Designing a helical minibinder against a ketosteroid isomerase-like protein

A surface made largely of loops poses an awkward chemical problem, because its exposed backbone and charged side chains must give up water when a partner arrives. The site studied here, on a ketosteroid isomerase-like protein from Actinoplanes, mixes such groups with aromatic and aliphatic ones. All structures and effects described were computed, and no binding measurements were used.

Target sequence: MERDLPDVIAEITAAFEAYERALVADDVEGILAFFAPAAVRFGIADQQIGIEEQARWRRAQGGLPPGRRLKDTIIQGYGESVAVVTTLFGYPGSDVLGRQSQTWVRLPEGWRIVTAHVSEPARQPT

Starting binder sequence: NRRRRRLRRIMRLFRRYYRQLRAAAGDPEVQRRLKRKMKRLYMILYENFDDLTPEEQRFLNEMRAVLMNN

The predicted pose of the binder on its target:
Amino acid sequence: MERDLPDVIAEITAAFEAYERALVADDVEGILAFFAPAAVRFGIADQQIGIEEQARWRRAQGGLPPGRRLKDTIIQGYGESVAVVTTLFGYPGSDVLGRQSQTWVRLPEGWRIVTAHVSEPARQPT
Amino acid sequence: NRRRRRLRRIMRLFRRYYRQLRAAAGDPEVQRRLKRKMKRLYMILYENFDDLTPEEQRFLNEMRAVLMNN
């Protein structure tokens, strides 16, 4: 299994960037289109098993808070059909960084997220 | 003290929106609208985290999980 095939890296970089644009824009249907039907997502305080649960959850949300920035994004390819994207993310006013990981699989319809996990340390009271 | 009074007013408004959000179960459009308003207030409070009481800080940590939809 070859690592980091150039075509895989290029395709996942574009797909991840498009996903992040949809997320920042609060484009709910655009966001959902990046997930496989059976995808499992663990959010900071929520979870969705399958795209129908995620759709219901996302339709009740309203975009991200302003000022999201990504840091230290890593894309890893494993053969022609699997990739993993990890990144840190932050917001103004704190040094606390969240963590995001996604497993992408090349399906007949294109690259899709099959598992996503998000975590964030609590900001300590002072 | 003007800054602290302003933060207290913002926290009261945020808590009022949160009560409305909890009462809006089953209405995703109302929930979306309320969460947008709350996120704007949240960021002001979060940028001034160290000026909040410990109880307010813990509440804000709880609300981050409610409002973050990565």

The 70-residue binder met the target through its second and third helices and its C-terminal tail. Each variant carried edits to the binder and was compared with the baseline, the best design up to that point.

The first variant combined P28A and N70P. P28 had rested on target A60, while N70 had hydrogen-bonded to target R41 and R68 and touched F89 and V118. Predicted affinity increased, and both edits were kept. A28 still met target A60. P70 gave up the R68 bond but added contact with target L64 and Q100, and binder N69 gained a bond to target R41. Proline may have suited this partly nonpolar patch and stiffened the tail, although neither edit was tested alone.

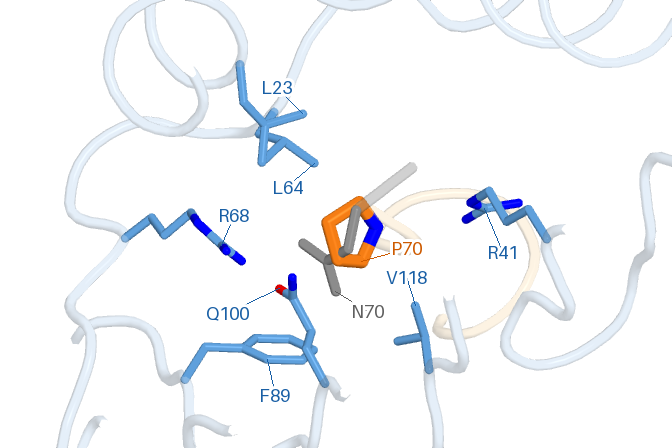
N70P near target R41, L64, F89 and V118, with the old side chain gray, the new one orange and target residues blue. These views use one predicted model apiece and draw its polar contacts as dashes; the discussion ignores those that don't recur across predictions.

R36Q and N69H came next. R36 had formed a salt bridge with target D26 and bonded to the G62 backbone, and N69 had hydrogen-bonded to target R41, D46 and the I44 backbone. The pair decreased predicted affinity. Q36 merely touched target G62, and H69 lay against target W57, Q61 and L64 without those bonds. Either loss of polar contacts could have been responsible.

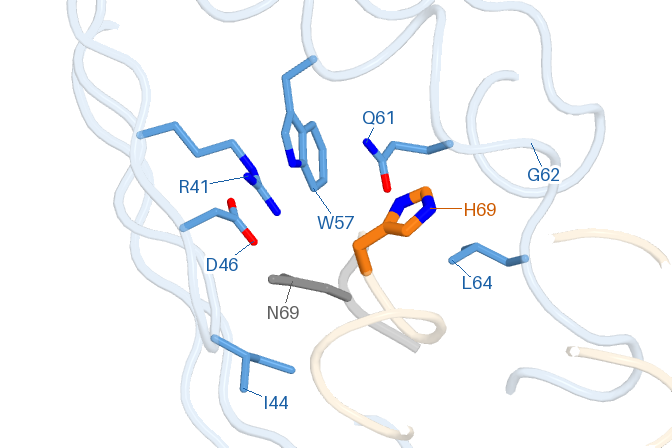
N69H among target R41, I44, D46 and W57.

K35W replaced a lysine that hydrogen-bonded to target Q61. Predicted affinity decreased. The tryptophan bonded to the target A60 backbone instead, and binder R36 lost its hold on target G62, suggesting that the bulky ring disturbed the fit along this loop.

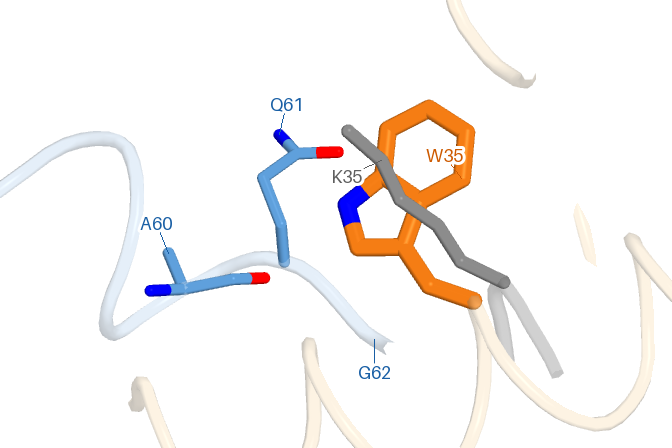
K35W beside target A60, Q61 and G62.

M43I and A65S altered residues lying against target P65 and I44, respectively. The result was a decrease in predicted affinity. Both contacts survived, and S65 also reached target A45, so the contacts offered no clear explanation.

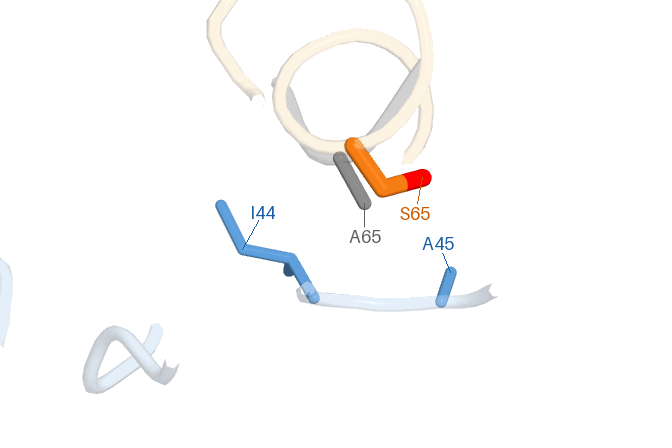
A65S beside target I44 and A45.

N61K was paired with N69L. N61 had bonded to the backbone of target R123, and N69 to target R41, I44 and D46. Predicted affinity decreased sharply, and the complex could not be modelled reliably. Lysine near an arginine and leucine among polar partners were both plausible causes.

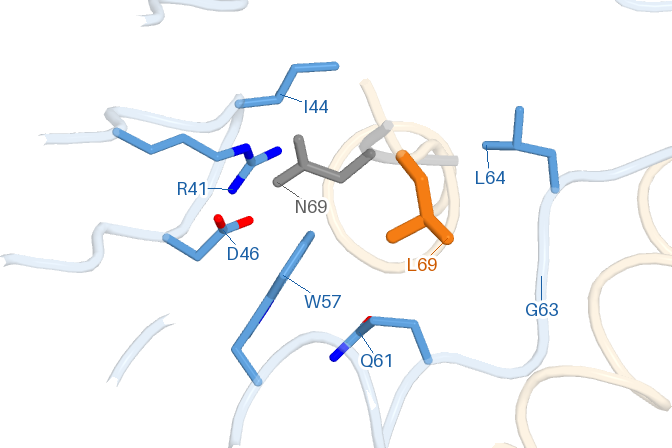
N69L with target R41, I44, D46 and W57.

K39R and Y46D followed. K39 had bonded to the backbone of target Q61 and G63, and Y46 had leaned on target S94 and R123. Together they increased predicted affinity and entered the baseline. R39 retained the backbone bonds and touched target L64, while the binder's new D46 formed a salt bridge with target R123 and a hydrogen bond to S94. Charge pairing probably helped, though the gain belonged to the two edits jointly.

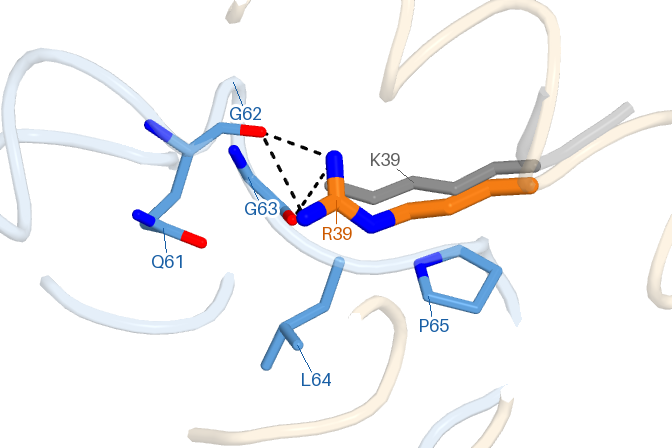
K39R along the target loop from Q61 to P65.

Another variant combined the reversion R39K with M68L. R39 had held the target loop at Q61, G63 and L64, and M68 had lain on target P65 and Y91. Predicted affinity was essentially unchanged, so the baseline stood. K39 kept the backbone bonds but touched target P65 in place of L64, and L68 kept methionine's partners. The edits were either both neutral or offsetting.

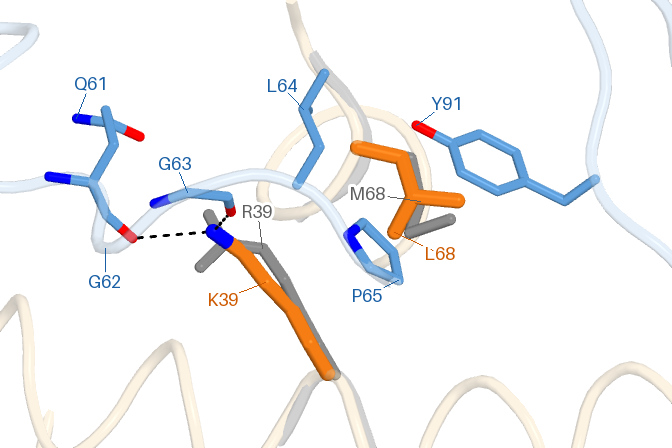
R39K and M68L near target Q61, G63, L64, P65 and Y91.

R36Y and M43S replaced the arginine bonded to target G62 and the methionine resting on target P65. A decrease in predicted affinity followed. Neither new residue maintained contact with the target, perhaps because tyrosine could not reproduce arginine's bonding and serine was too short.

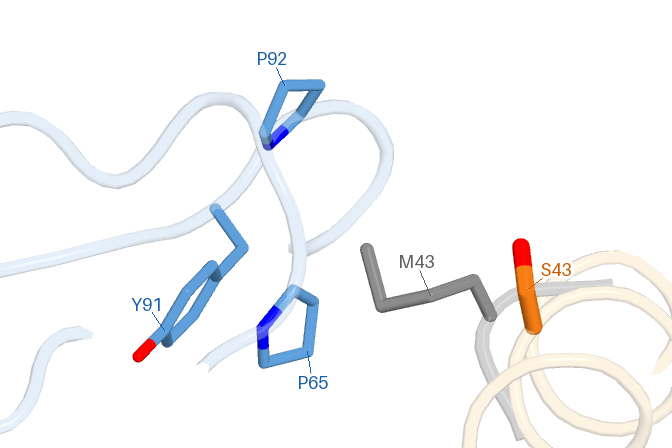
M43S near target P65, Y91 and P92.

R58V shortened a binder side chain that lay against target P125. Predicted affinity held roughly steady, and the edit was set aside. Valine only grazed that proline, implying that the contact had contributed little.

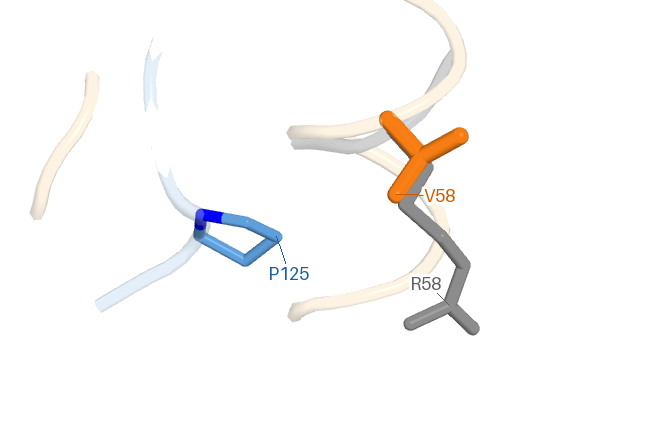
R58V beside target P125.

R36W was tried with V66Y. R36 had bonded to the target G62 backbone, whereas V66 had only brushed target Q61. This variant decreased predicted affinity. W36 made no lasting contact, and Y66 merely skimmed target A45 and Q61. Every replacement of R36 had thus accompanied a decrease, though always alongside another edit.

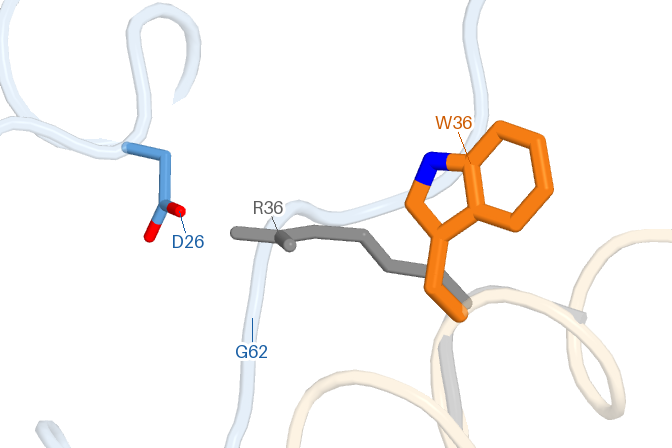
R36W near target D26 and G62.

N61D changed an asparagine that hydrogen-bonded to target R123, including its backbone. Predicted affinity scarcely moved, and the baseline was retained. The aspartate formed a salt bridge with R123, but the backbone bond disappeared and binder Q57 lost contacts with target P125 and T126. These losses may have cancelled the gain.

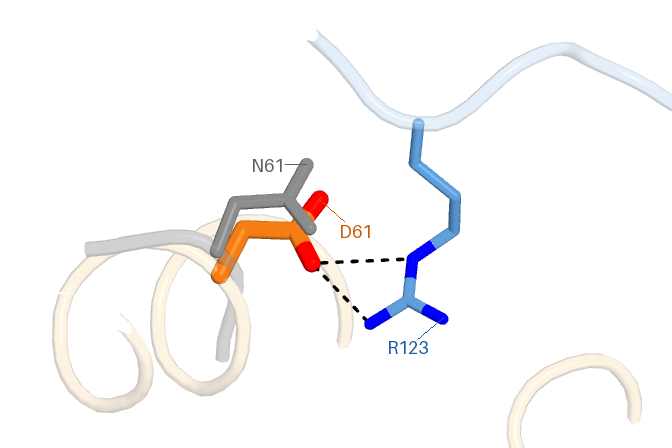
N61D beside target R123.

K35N and Q57W were made together. K35 had bonded to target Q61, and Q57 to the side chain and backbone of target T126. The decrease in predicted affinity was large. N35 hardly reached the target, and W57 kept only the contact with target P125. Losing hydrogen bonds on both contacting helices at once probably explained the size of the effect.

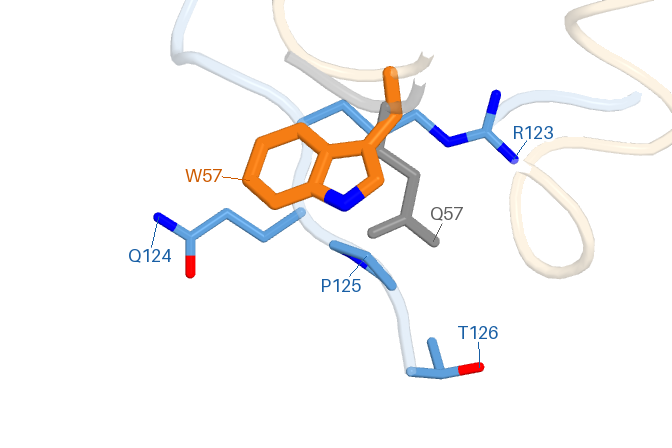
Q57W beside target R123, Q124, P125 and T126.

M68L was then tested alone, replacing the methionine on target P65 and Y91. Predicted affinity increased, and the edit was adopted. Leucine had the same partners, and binder D46 lost its bond to target S94, so the contacts did not explain the gain. A less flexible nonpolar side chain may have cost less to order. The result also suggested that R39K had earlier masked this benefit.

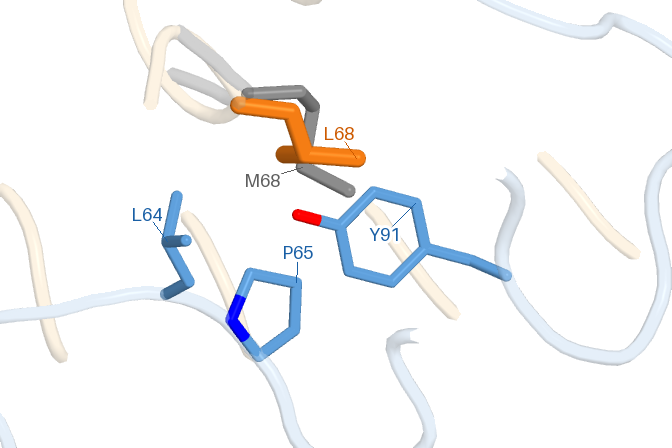
M68L near target L64, P65 and Y91.

Y42F removed the hydroxyl from a tyrosine at the fringe of target R123. There was no appreciable change in predicted affinity, and the edit was not kept. F42 had no persistent target contact, consistent with a peripheral position.

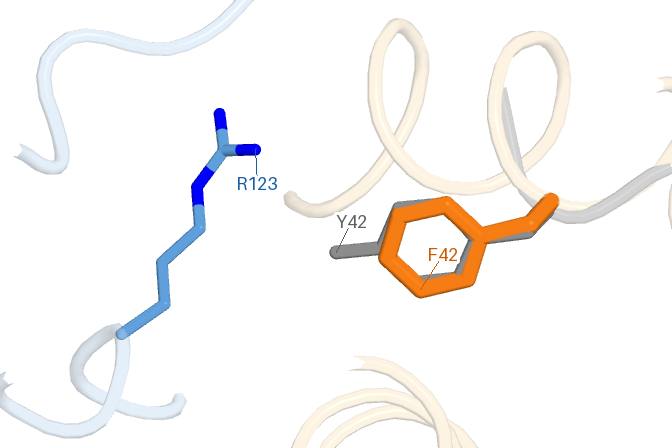
Y42F near target R123.

E47Q and N61Q altered a glutamate that grazed target G93 and the asparagine bonded to target R123. With these edits, predicted affinity decreased. Q47 settled against target G93, while binder Q61 touched target R123 without hydrogen-bonding to it. The extra methylene may have misplaced the amide, although the lost charge at position 47 could also have mattered.

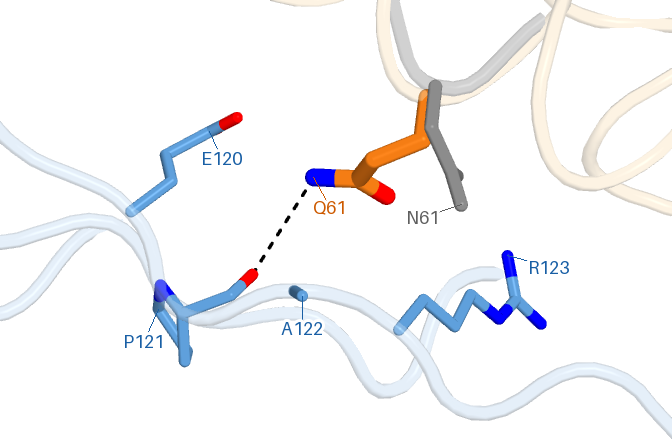
N61Q near target E120, P121, A122 and R123.

R58V returned in combination with V66I. Binder R58 had lain on target P125, and V66 had brushed target Q61. Predicted affinity increased, and both edits were kept. Each new residue only skimmed its predecessor's partner, leaving the gain unexplained by contacts. The earlier neutrality of R58V pointed toward V66I, perhaps through its better helix propensity, but the baseline had since changed and V66I was never isolated.

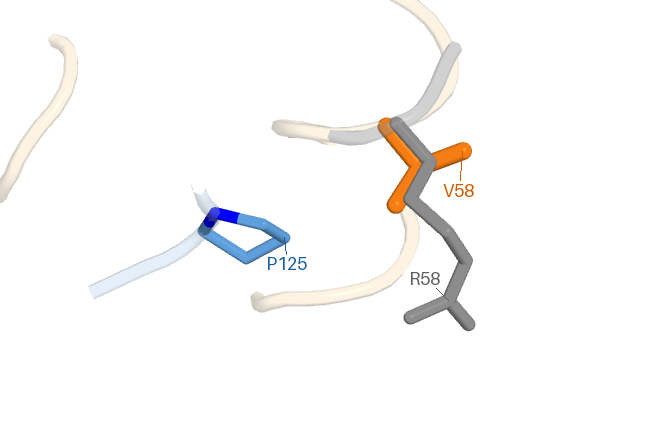
R58V near target P125.

This variant was the best design overall. It carried P28A, K39R, Y46D, R58V, V66I, M68L and N70P, had a confidently modelled interface, and showed a large increase in predicted affinity over the start.

Final binder sequence: NRRRRRLRRIMRLFRRYYRQLRAAAGDAEVQRRLKRKMRRLYMILDENFDDLTPEEQVFLNEMRAILLNP

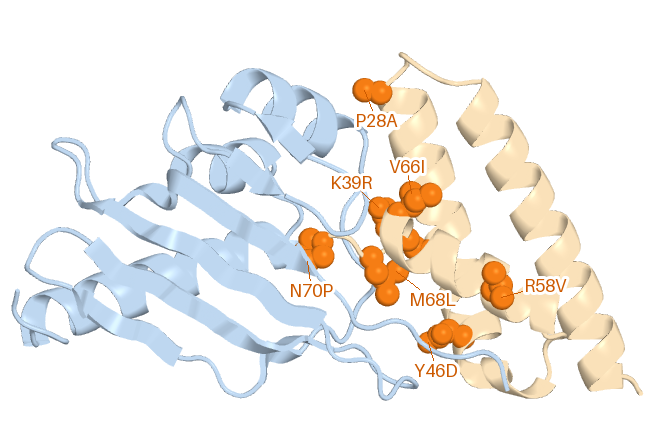
The final complex, with the target pale blue, the binder pale orange and side chains that differ from the start shown as orange spheres.

For this target, the predictions favored long, basic hydrogen-bond donors at binder positions 35, 36 and 39, facing target Q61, the adjoining glycine backbone and D26. At the target's C-terminal segment, they favored an aspartate at binder position 46 and an asparagine or aspartate at 61, both toward target R123, with a glutamine at 57 toward target T126. Binder R64 paired with target E120 but was never varied.

The tail was best served by an asparagine at 69, bonding to target R41, I44 and D46, between nonpolar neighbors: leucine at 68 on target P65 and Y91, and proline at 70 on target F89 and V118. Methionine at binder position 43 and alanine at 65 supplied further nonpolar contact, while 42 and 58 tolerated change. Although many edits were tested only in pairs, the predictions argued against putting aromatic rings in place of the polar contacts at 35, 36 and 57, lengthening the side chain at 61, or replacing N69.